Nanobody design against ketosteroid isomerase

The target is ketosteroid isomerase from Actinomycetes: MIDNATRLIMGDNTDRVADLYAEPTYVLHPLQPDIPPLITHDDFRRHGAALLERMGRPDSHRAVDIVVHATIDPELVVTEFRYETTLNGVIMVTPCVWVTRVREGRVVEARDYNGEPRPSGPTPGTR

The starting nanobody, numbered sequentially rather than by an antibody scheme, is: QVQLVESGGGSVQAGGSLRLSCAASGRTSSILVMAWFRQAPGKERENVAVIIWESGSTYYAESVKGRFTISRDNAKNTVYLQMNSLKPEDTAVYYCAAIARVDSSSYSFRTEHYWGQGTQVTVSS

Predicted starting complex, target first:
Amino acid sequence: MIDNATRLIMGDNTDRVADLYAEPTYVLHPLQPDIPPLITHDDFRRHGAALLERMGRPDSHRAVDIVVHATIDPELVVTEFRYETTLNGVIMVTPCVWVTRVREGRVVEARDYNGEPRPSGPTPGTR
Amino acid sequence: QVQLVESGGGSVQAGGSLRLSCAASGRTSSILVMAWFRQAPGKERENVAVIIWESGSTYYAESVKGRFTISRDNAKNTVYLQMNSLKPEDTAVYYCAAIARVDSSSYSFRTEHYWGQGTQVTVSS
């Protein structure tokens, strides 16, 4: 799921939106309030295209360090990961936590907490 | 729980207009999104229009943009679809859909999807 969502951003997997998301679905970006709720498959295609252009069409954009947490609710999954985005030798890292409800193999609701992108490199006193 | 009842469907000649209504009842304060979908014979159900309840923001399928308008009546828990300049390819069963919170918390973690029974729209050439 996370890898396929990342491939959608890179513009290569538009047919996979229907495999990944129900229609309607309800996907929020709580840390990015300017992004409206994504509800239809076309919303995801437009969002992915706009994001790719805003990032400047990076050399790579991928999810790394993926950890999946099952919850007591069998439909609800929490996924921790980081986006790694490379453009012209500059690496930016974005920490992410997605809270995702899946029914019949497709996302019916989610909250995508995408943090602030930061340059790759050691930060004193942090992991 | 939310119940949805569509009305306003019918037959019209190409170039004509119809207005669909979707009345919501039950836990209507929990509604987050209302939408119209349609399904033509032999085709998959497709989105037509969406309204985000809190903000009033609207979105349209490209095939209907400029011809259809989704709106709401704040007092009646009702959404409308004004369909102008109708074409034979608009012939379909039109469904109202809602996404609503299940919990009463201000930060919803779970939603449910509700559908009406549909109303037929037929556009003859």
């Amino acid at each position: 799921m996370i890898d396929n969502a990342t491939r959608l951003i890179m513009g290569d997997n538009t047919d996979r939106v229907a495999d990944l998301y129900a229609e309607p679905t309800y996907v929020l970006h709580p840390l990015q309030p300017d992004i409206p709720p994504l509800i239809t498959h076309d919303d995801f295609r437009r969002h992915g295209a706009a994001l790719l252009e805003r990032m400047g069409r990076p050399d790579s954009h991928r999810a790394v360090d993926i950890v999946v947490h099952a919850t007591i609710d069998p439909e609800l999954v929490v996924t921790e990961f980081r986006y790694e985005t490379t453009l012209n030798g500059v690496i930016m890292v974005t920490p992410c936590v997605w809270v995702t409800r899946v029914r019949e193999g497709r996302v019916v609701e989610a909250r995508d907490y995408n943090g602030e992108p930061r340059p790759s490199g050691p930060t004193p006193g942090t992991r | 729980q939310v119940q949805l009842v569509e009305s306003g469907g019918g037959s019209v000649q190409a170039g004509g207009s119809l207005r669909l209504s979707c009345a919501a009842s039950g836990r209507t304060s929990s509604i987050l999104v209302m939408a119209w979908f349609r399904q033509a014979p032999g085709k998959e159900r497709e989105n037509v229009a969406v309204i985000i309840w809190e903000s009033g923001s609207t979105y349209y399928a490209e095939s209907v943009k400029g011809r259809f308008t989704i709106s709401r009546d704040n007092a009646k828990n009702t959404v409308y679809l004004q369909m102008n300049s109708l074409k034979p390819e608009d012939t379909a069963v039109y469904y109202c859909a809602a996404i609503a919170r299940v919990d009463s918390s201000s930060y919803s973690f779970r939603t449910e999807h509700y559908w009406g029974q549909g109303t037929q729209v037929t556009v003859s050439s």

All structures and binding changes described here are computational predictions, not experimental observations.

Round 1 makes T111V in CDR3, which is predicted to be neutral, so the starting design remains the incumbent. The binder's Thr111 hydrogen bonds to target Glu109 through both side chain and backbone. Valine keeps the backbone bond and packs against target Tyr26 and Glu109, which may make up for the missing hydroxyl.

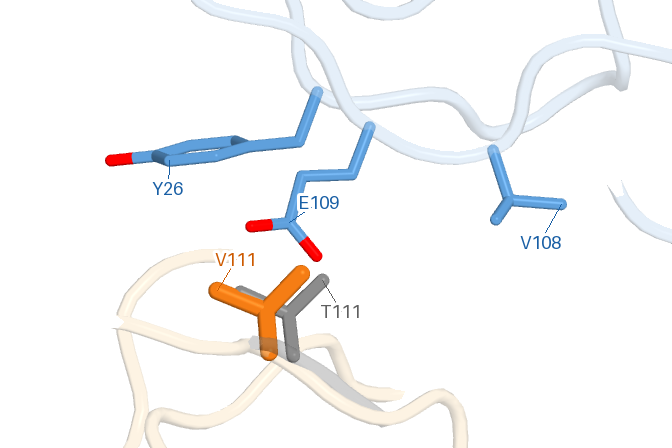
T111V near target Tyr26, Val108 and Glu109, with the old side chain in gray, the new one in orange and target residues in blue. The close-ups each come from a single predicted structure, whose polar contacts are dashed; the description keeps to bonds found in a majority of the models.

In round 2, the CDR3 mutation F109Q is predicted to strengthen binding and is carried forward. Phenylalanine only grazes target Arg101, Glu109 and Arg111, whereas glutamine settles against Arg111. A flexible, polar amide plausibly suits this charged patch better than an aromatic ring that finds little to rest on.

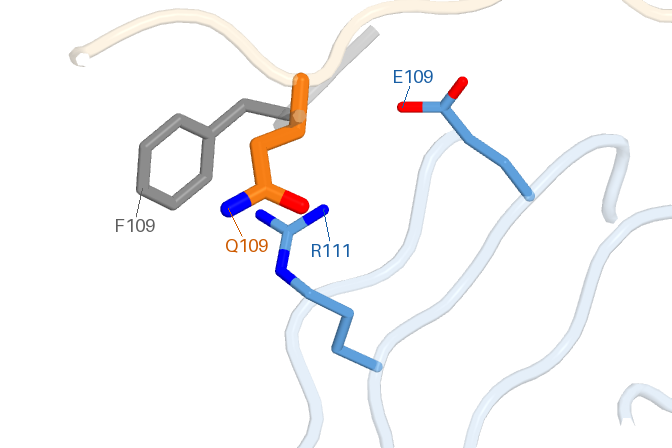
F109Q beside target Glu109 and Arg111.

Round 3 brings I52H+Y59T in CDR2, and the pair ranks higher, becoming the incumbent. Ile52 rests on target Pro37, and histidine extends that contact to Ile39. Tyr59 skims target Pro36, Asp43 and Arg46, while threonine stays marginally in touch with the latter two. Elsewhere, binder Gln109 gains a hydrogen bond to target Arg111, and binder His113 picks up packing on target Pro24, a contact also present at the start. Broader packing may contribute, but neither mutation can be credited separately.

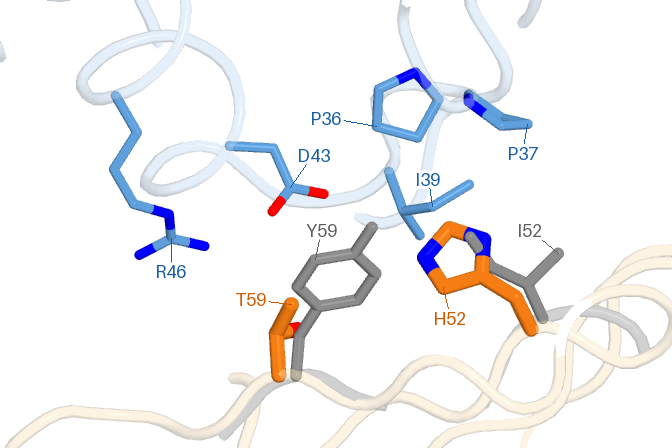
I52H+Y59T with target Pro36, Pro37, Ile39, Asp43 and Arg46.

T111I, in round 4, leaves predicted binding about the same and is not kept. In the incumbent, binder Thr111 now lies against target Tyr26 as well as hydrogen bonding to Glu109. Isoleucine packs on both and retains the backbone bond. As with valine, exchanging the hydroxyl for nonpolar surface looks like an even trade.

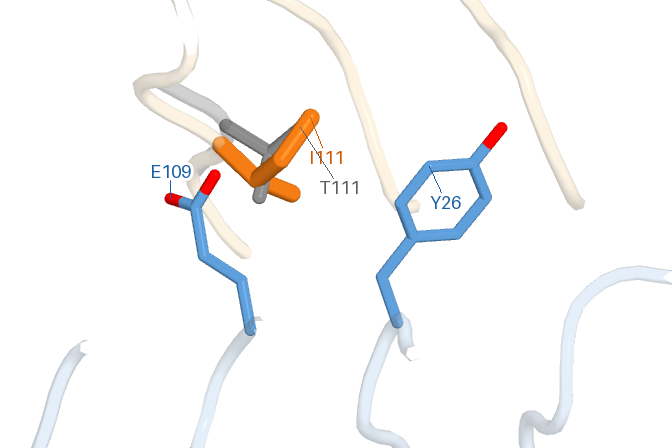
T111I next to target Tyr26 and Glu109.

Round 5 tries T111P, which ranks level with the incumbent and does not replace it. Proline packs on target Tyr26 and Glu109 but, having neither a hydroxyl nor a backbone NH, loses the hydrogen bonding to Glu109. Binder Gln109 also parts from target Arg111. That so much can go without a predicted penalty suggests these polar contacts are dispensable.

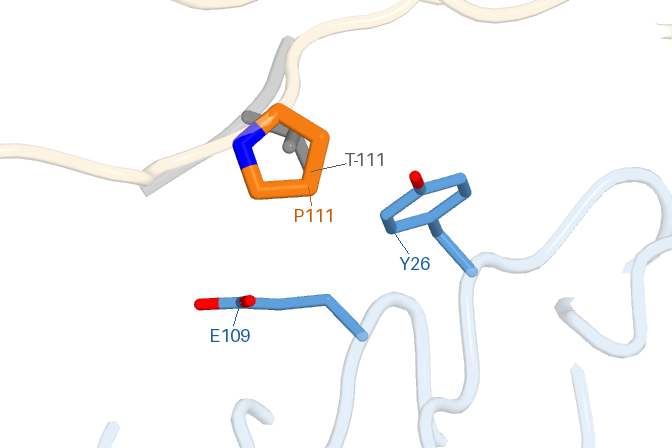
T111P next to target Tyr26 and Glu109.

The CDR3 mutation R110H is predicted to be neutral in round 6, and arginine stays. Binder Arg110 packs on target Arg101, placing its positive charge near those of Arg101 and Arg103. Histidine keeps the packing and removes the close like charge, while binder Gln109 loses its hydrogen bond to target Arg111. Either the repulsion costs little or its relief is offset.

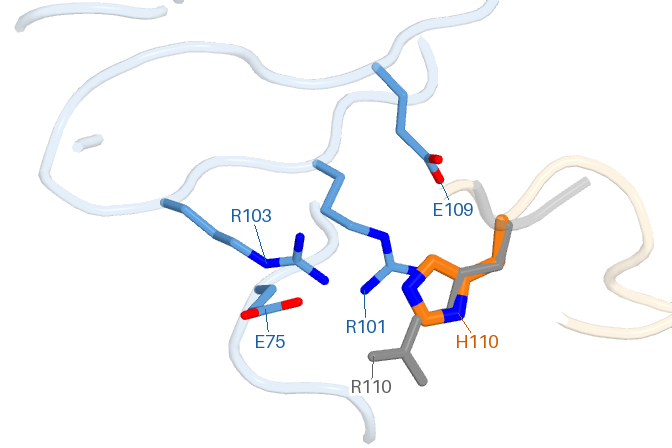
R110H among target Glu75, Arg101, Arg103 and Glu109.

Round 7 introduces L32Y in CDR1, which is predicted to weaken binding greatly and is discarded. Both leucine and tyrosine pack on target Tyr26, and the contact changes appear in CDR3. Binder Thr111 gains packing on target Glu109, but binder Gln109 and His113 lose hold of target Arg111 and Pro24, respectively. The larger ring may shift how the nanobody sits, although these changes alone do not account for so large a drop.

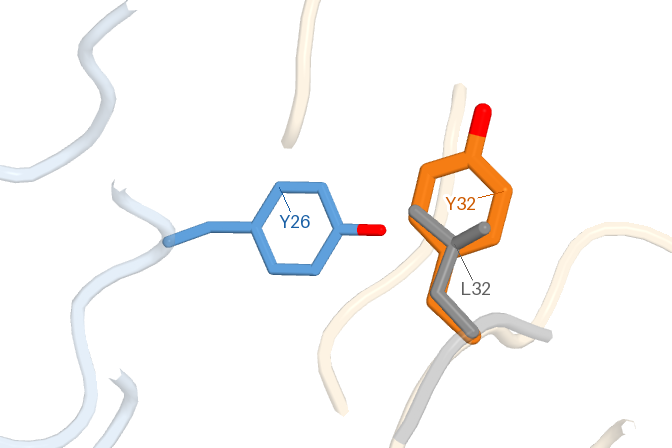
L32Y against target Tyr26.

With I99V in CDR3, round 8 produces no appreciable change in predicted binding, and the incumbent stands. Binder Ile99 spans target Pro24, Tyr26 and Ile39. Valine, one carbon smaller but branched at the same point, keeps Pro24 and Tyr26 and falls short of Ile39. The hydrogen bond from binder Gln109 also goes. Reaching Ile39 from this position seems optional.

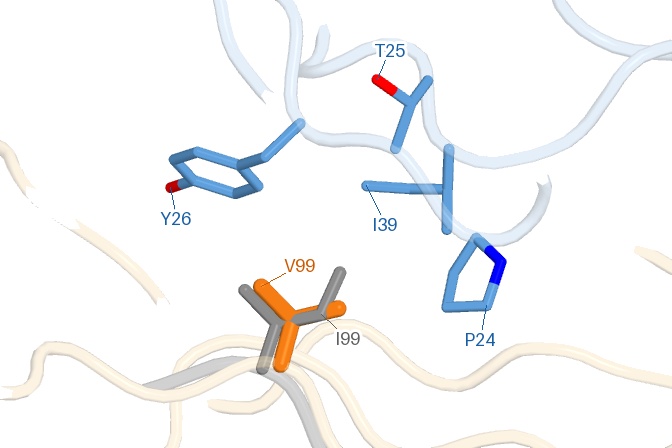
I99V with target Pro24, Thr25, Tyr26 and Ile39.

Round 9's H52L ranks about the same as the incumbent, so histidine is retained. Leucine covers target Pro37 and Ile39 just as histidine does. This suggests that position 52 serves mainly to cover nonpolar surface, with no particular need for the ring nitrogens.

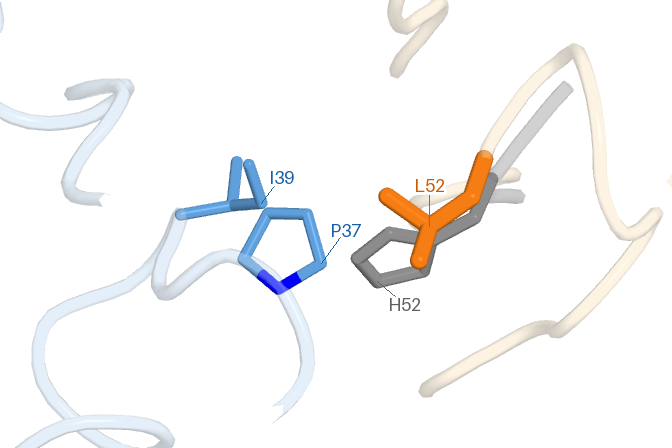
H52L beside target Pro37 and Ile39.

In round 10, V33W in CDR1 is predicted to be strongly deleterious and is dropped. Binder Val33 fits against target Tyr26 and Ile39. The tryptophan variant cannot be placed reliably on the target, so there are no new contacts to interpret. A likely reason is that the indole is too large for the space valine occupies.

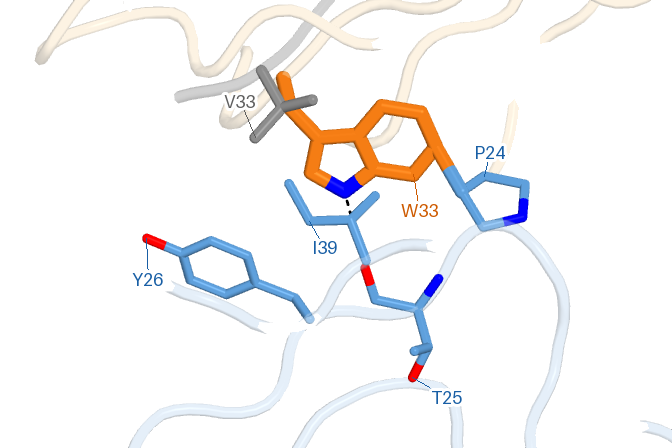
V33W with target Pro24, Thr25, Tyr26 and Ile39.

I99L is predicted to impair binding in round 11, leaving isoleucine in place. Leucine keeps target Tyr26 but loses Pro24 and Ile39. Binder Val33 also comes away from target Tyr26, binder Val50 from target Ile39, and the Gln109 hydrogen bond disappears. Since leucine matches isoleucine in size and the smaller valine is tolerated, shape is the probable issue: branching next to the backbone may preserve the Pro24 contact and the packing around it.

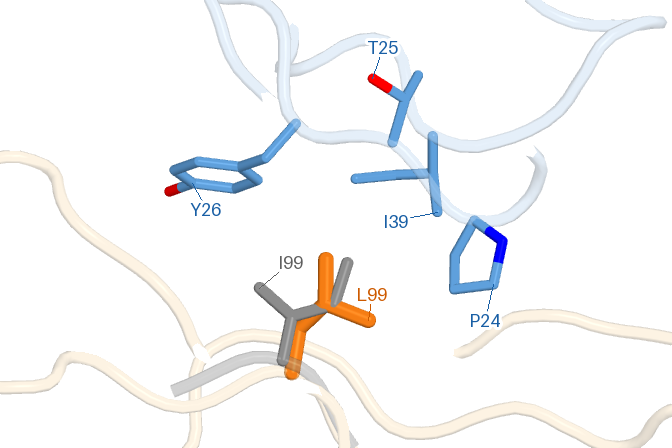
I99L with target Pro24, Thr25, Tyr26 and Ile39.

Round 12 tests R110L, which is predicted to be neutral and is not adopted. Leucine leaves the like charges of target Arg101 and Arg103, packs on target Glu109 and Arg111, and makes a backbone hydrogen bond to Glu109. Meanwhile binder Gln109 moves from target Arg111 to Arg101, and binder His113 loses target Val108. The contacts appear to be redistributed without net gain.

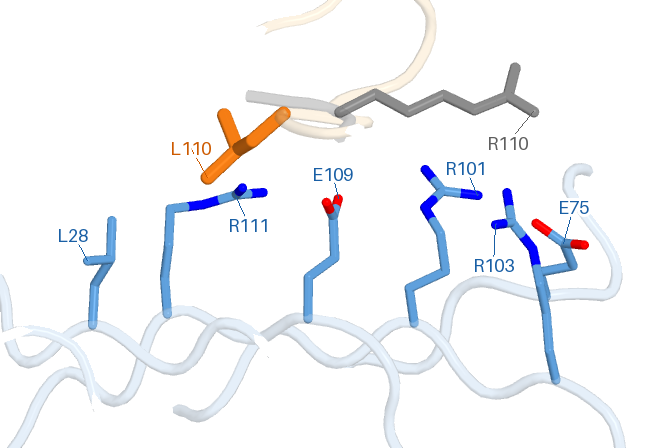
R110L among target Leu28, Glu75, Arg101, Arg103, Glu109 and Arg111.

The CDR3 mutation E112K ranks lower in round 13 and is set aside. Binder Glu112 forms a salt bridge with target Arg103, whereas lysine finds no lasting partner, and the hydrogen bond from binder Gln109 is lost again. The missing salt bridge is the simplest explanation, since a positive side chain cannot replace a carboxylate opposite arginine.

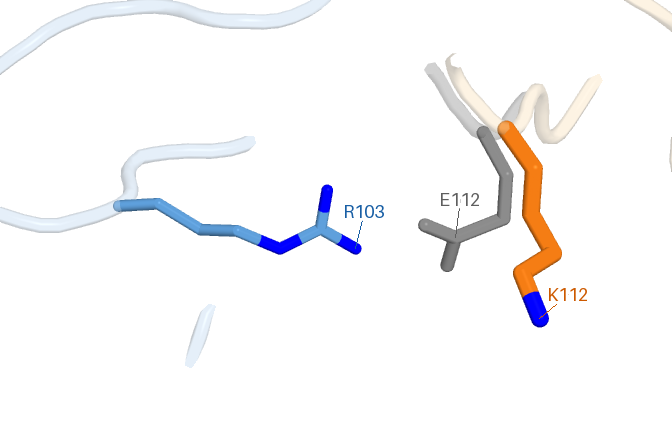
E112K near target Arg103.

Round 14 makes R110W, with predicted binding essentially unchanged and the incumbent retained. In place of arginine's contact with target Arg101, tryptophan spreads over target Val99, Glu109, Ala110 and Arg111 and adds a backbone hydrogen bond to Glu109. Binder Gln109 loses its contact with target Arg111. There seems to be room for bulk here, but a wider footprint brings no predicted advantage.

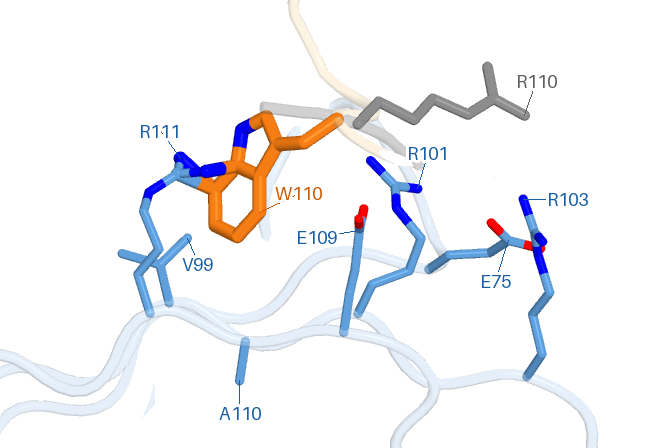
R110W among target Val99, Arg101, Arg103, Glu109, Ala110 and Arg111.

In round 15, H113T in CDR3 is predicted to improve binding, and the variant becomes the incumbent. Histidine packs on target Pro24 and Val108. Threonine keeps only Pro24, and binder Gln109 gives up its hydrogen bond to target Arg111. The contacts do not explain the gain, though a compact side chain might fit more easily beside the proline.

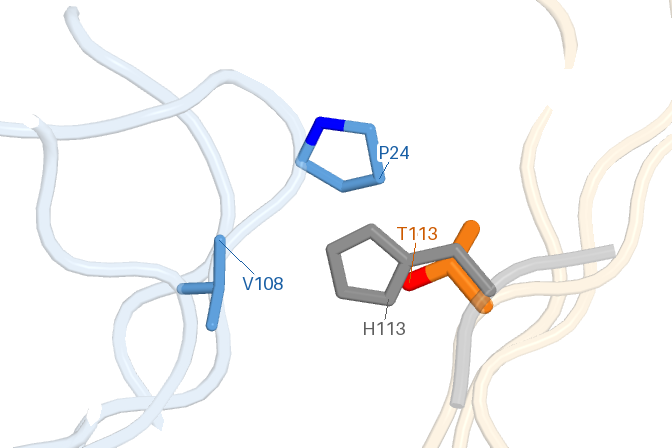
H113T beside target Pro24 and Val108.

Round 16 combines S55G+S105G, in CDR2 and CDR3, and the pair is predicted to be neutral, so both serines stay. Neither position holds a steady contact with the target before or after. Any flexibility the glycines add has no evident net effect.

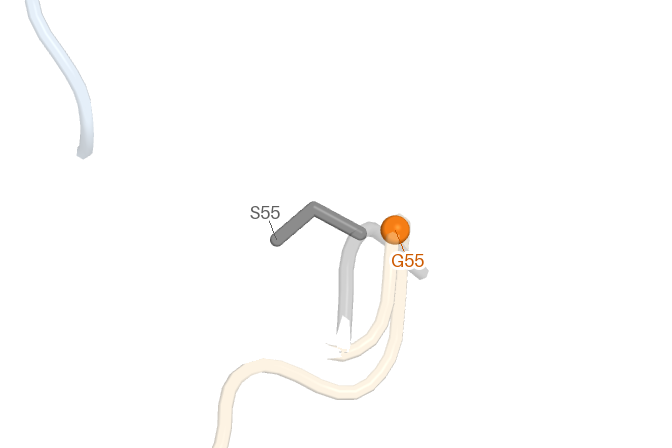
S55G, with no target residue close enough to be drawn.

E112Y, in round 17, is predicted to weaken binding sharply and is rejected. Tyrosine removes the charge that pairs binder Glu112 with target Arg103, and no dependable bound arrangement emerges. Together with the lysine result, this supports a role for the salt bridge. The ring's bulk may add to the penalty, but there are no reliable contacts to confirm it.

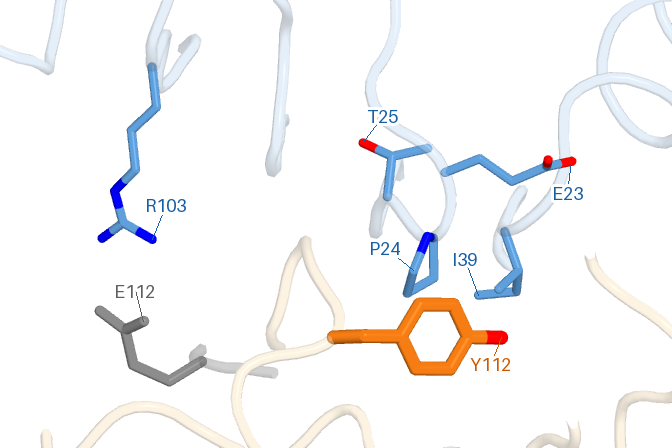
E112Y laid onto the earlier design's pose, with target Glu23, Pro24, Thr25, Ile39 and Arg103.

The best design overall is the incumbent from round 15, carrying I52H+Y59T+F109Q+H113T. It ranks far higher than the starting nanobody, and its interface is predicted with confidence. Its sequence is: QVQLVESGGGSVQAGGSLRLSCAASGRTSSILVMAWFRQAPGKERENVAVIHWESGSTTYAESVKGRFTISRDNAKNTVYLQMNSLKPEDTAVYYCAAIARVDSSSYSQRTETYWGQGTQVTVSS

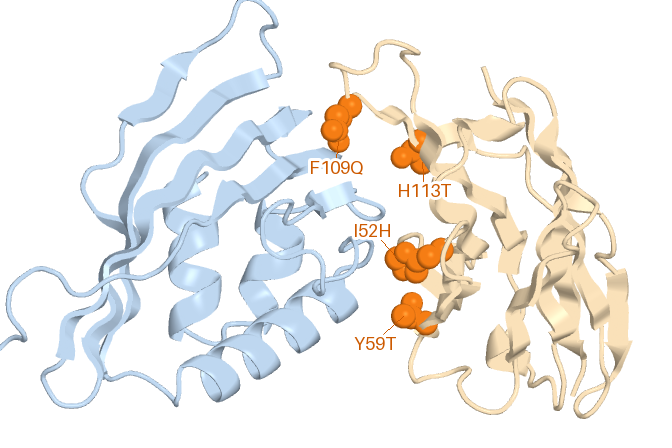
The final complex, with the target in pale blue, the binder in pale orange and side chains that differ from the start as orange spheres.

The predictions favor a binder that fits closely over target Pro24, Tyr26 and Ile39 with modest aliphatic side chains. Leu32, Val33 and Ile99 supply that fit, with valine an acceptable alternative at 99. Around them, binder Val50 meets target Ile39, and histidine or leucine at 52 covers target Pro37 and Ile39. Threonine is preferred to histidine at binder position 113, against target Pro24. The framework also takes part, with Phe37 on target Glu23 and Pro24, Trp115 on Pro24 and Asn47 on Thr40, though no mutation tests these contacts.

On the charged side of the site, the predictions favor keeping the acidic Glu112 opposite target Arg103, and polar glutamine over phenylalanine at binder position 109. That glutamine's hydrogen bond appears unnecessary, since it vanishes in variants that rank higher, level and lower. Binder positions 110 and 111 accept every replacement tried, without predicted benefit. The changes to avoid are large aromatics at binder positions 32 and 33, leucine at 99, and loss of the negative charge at 112.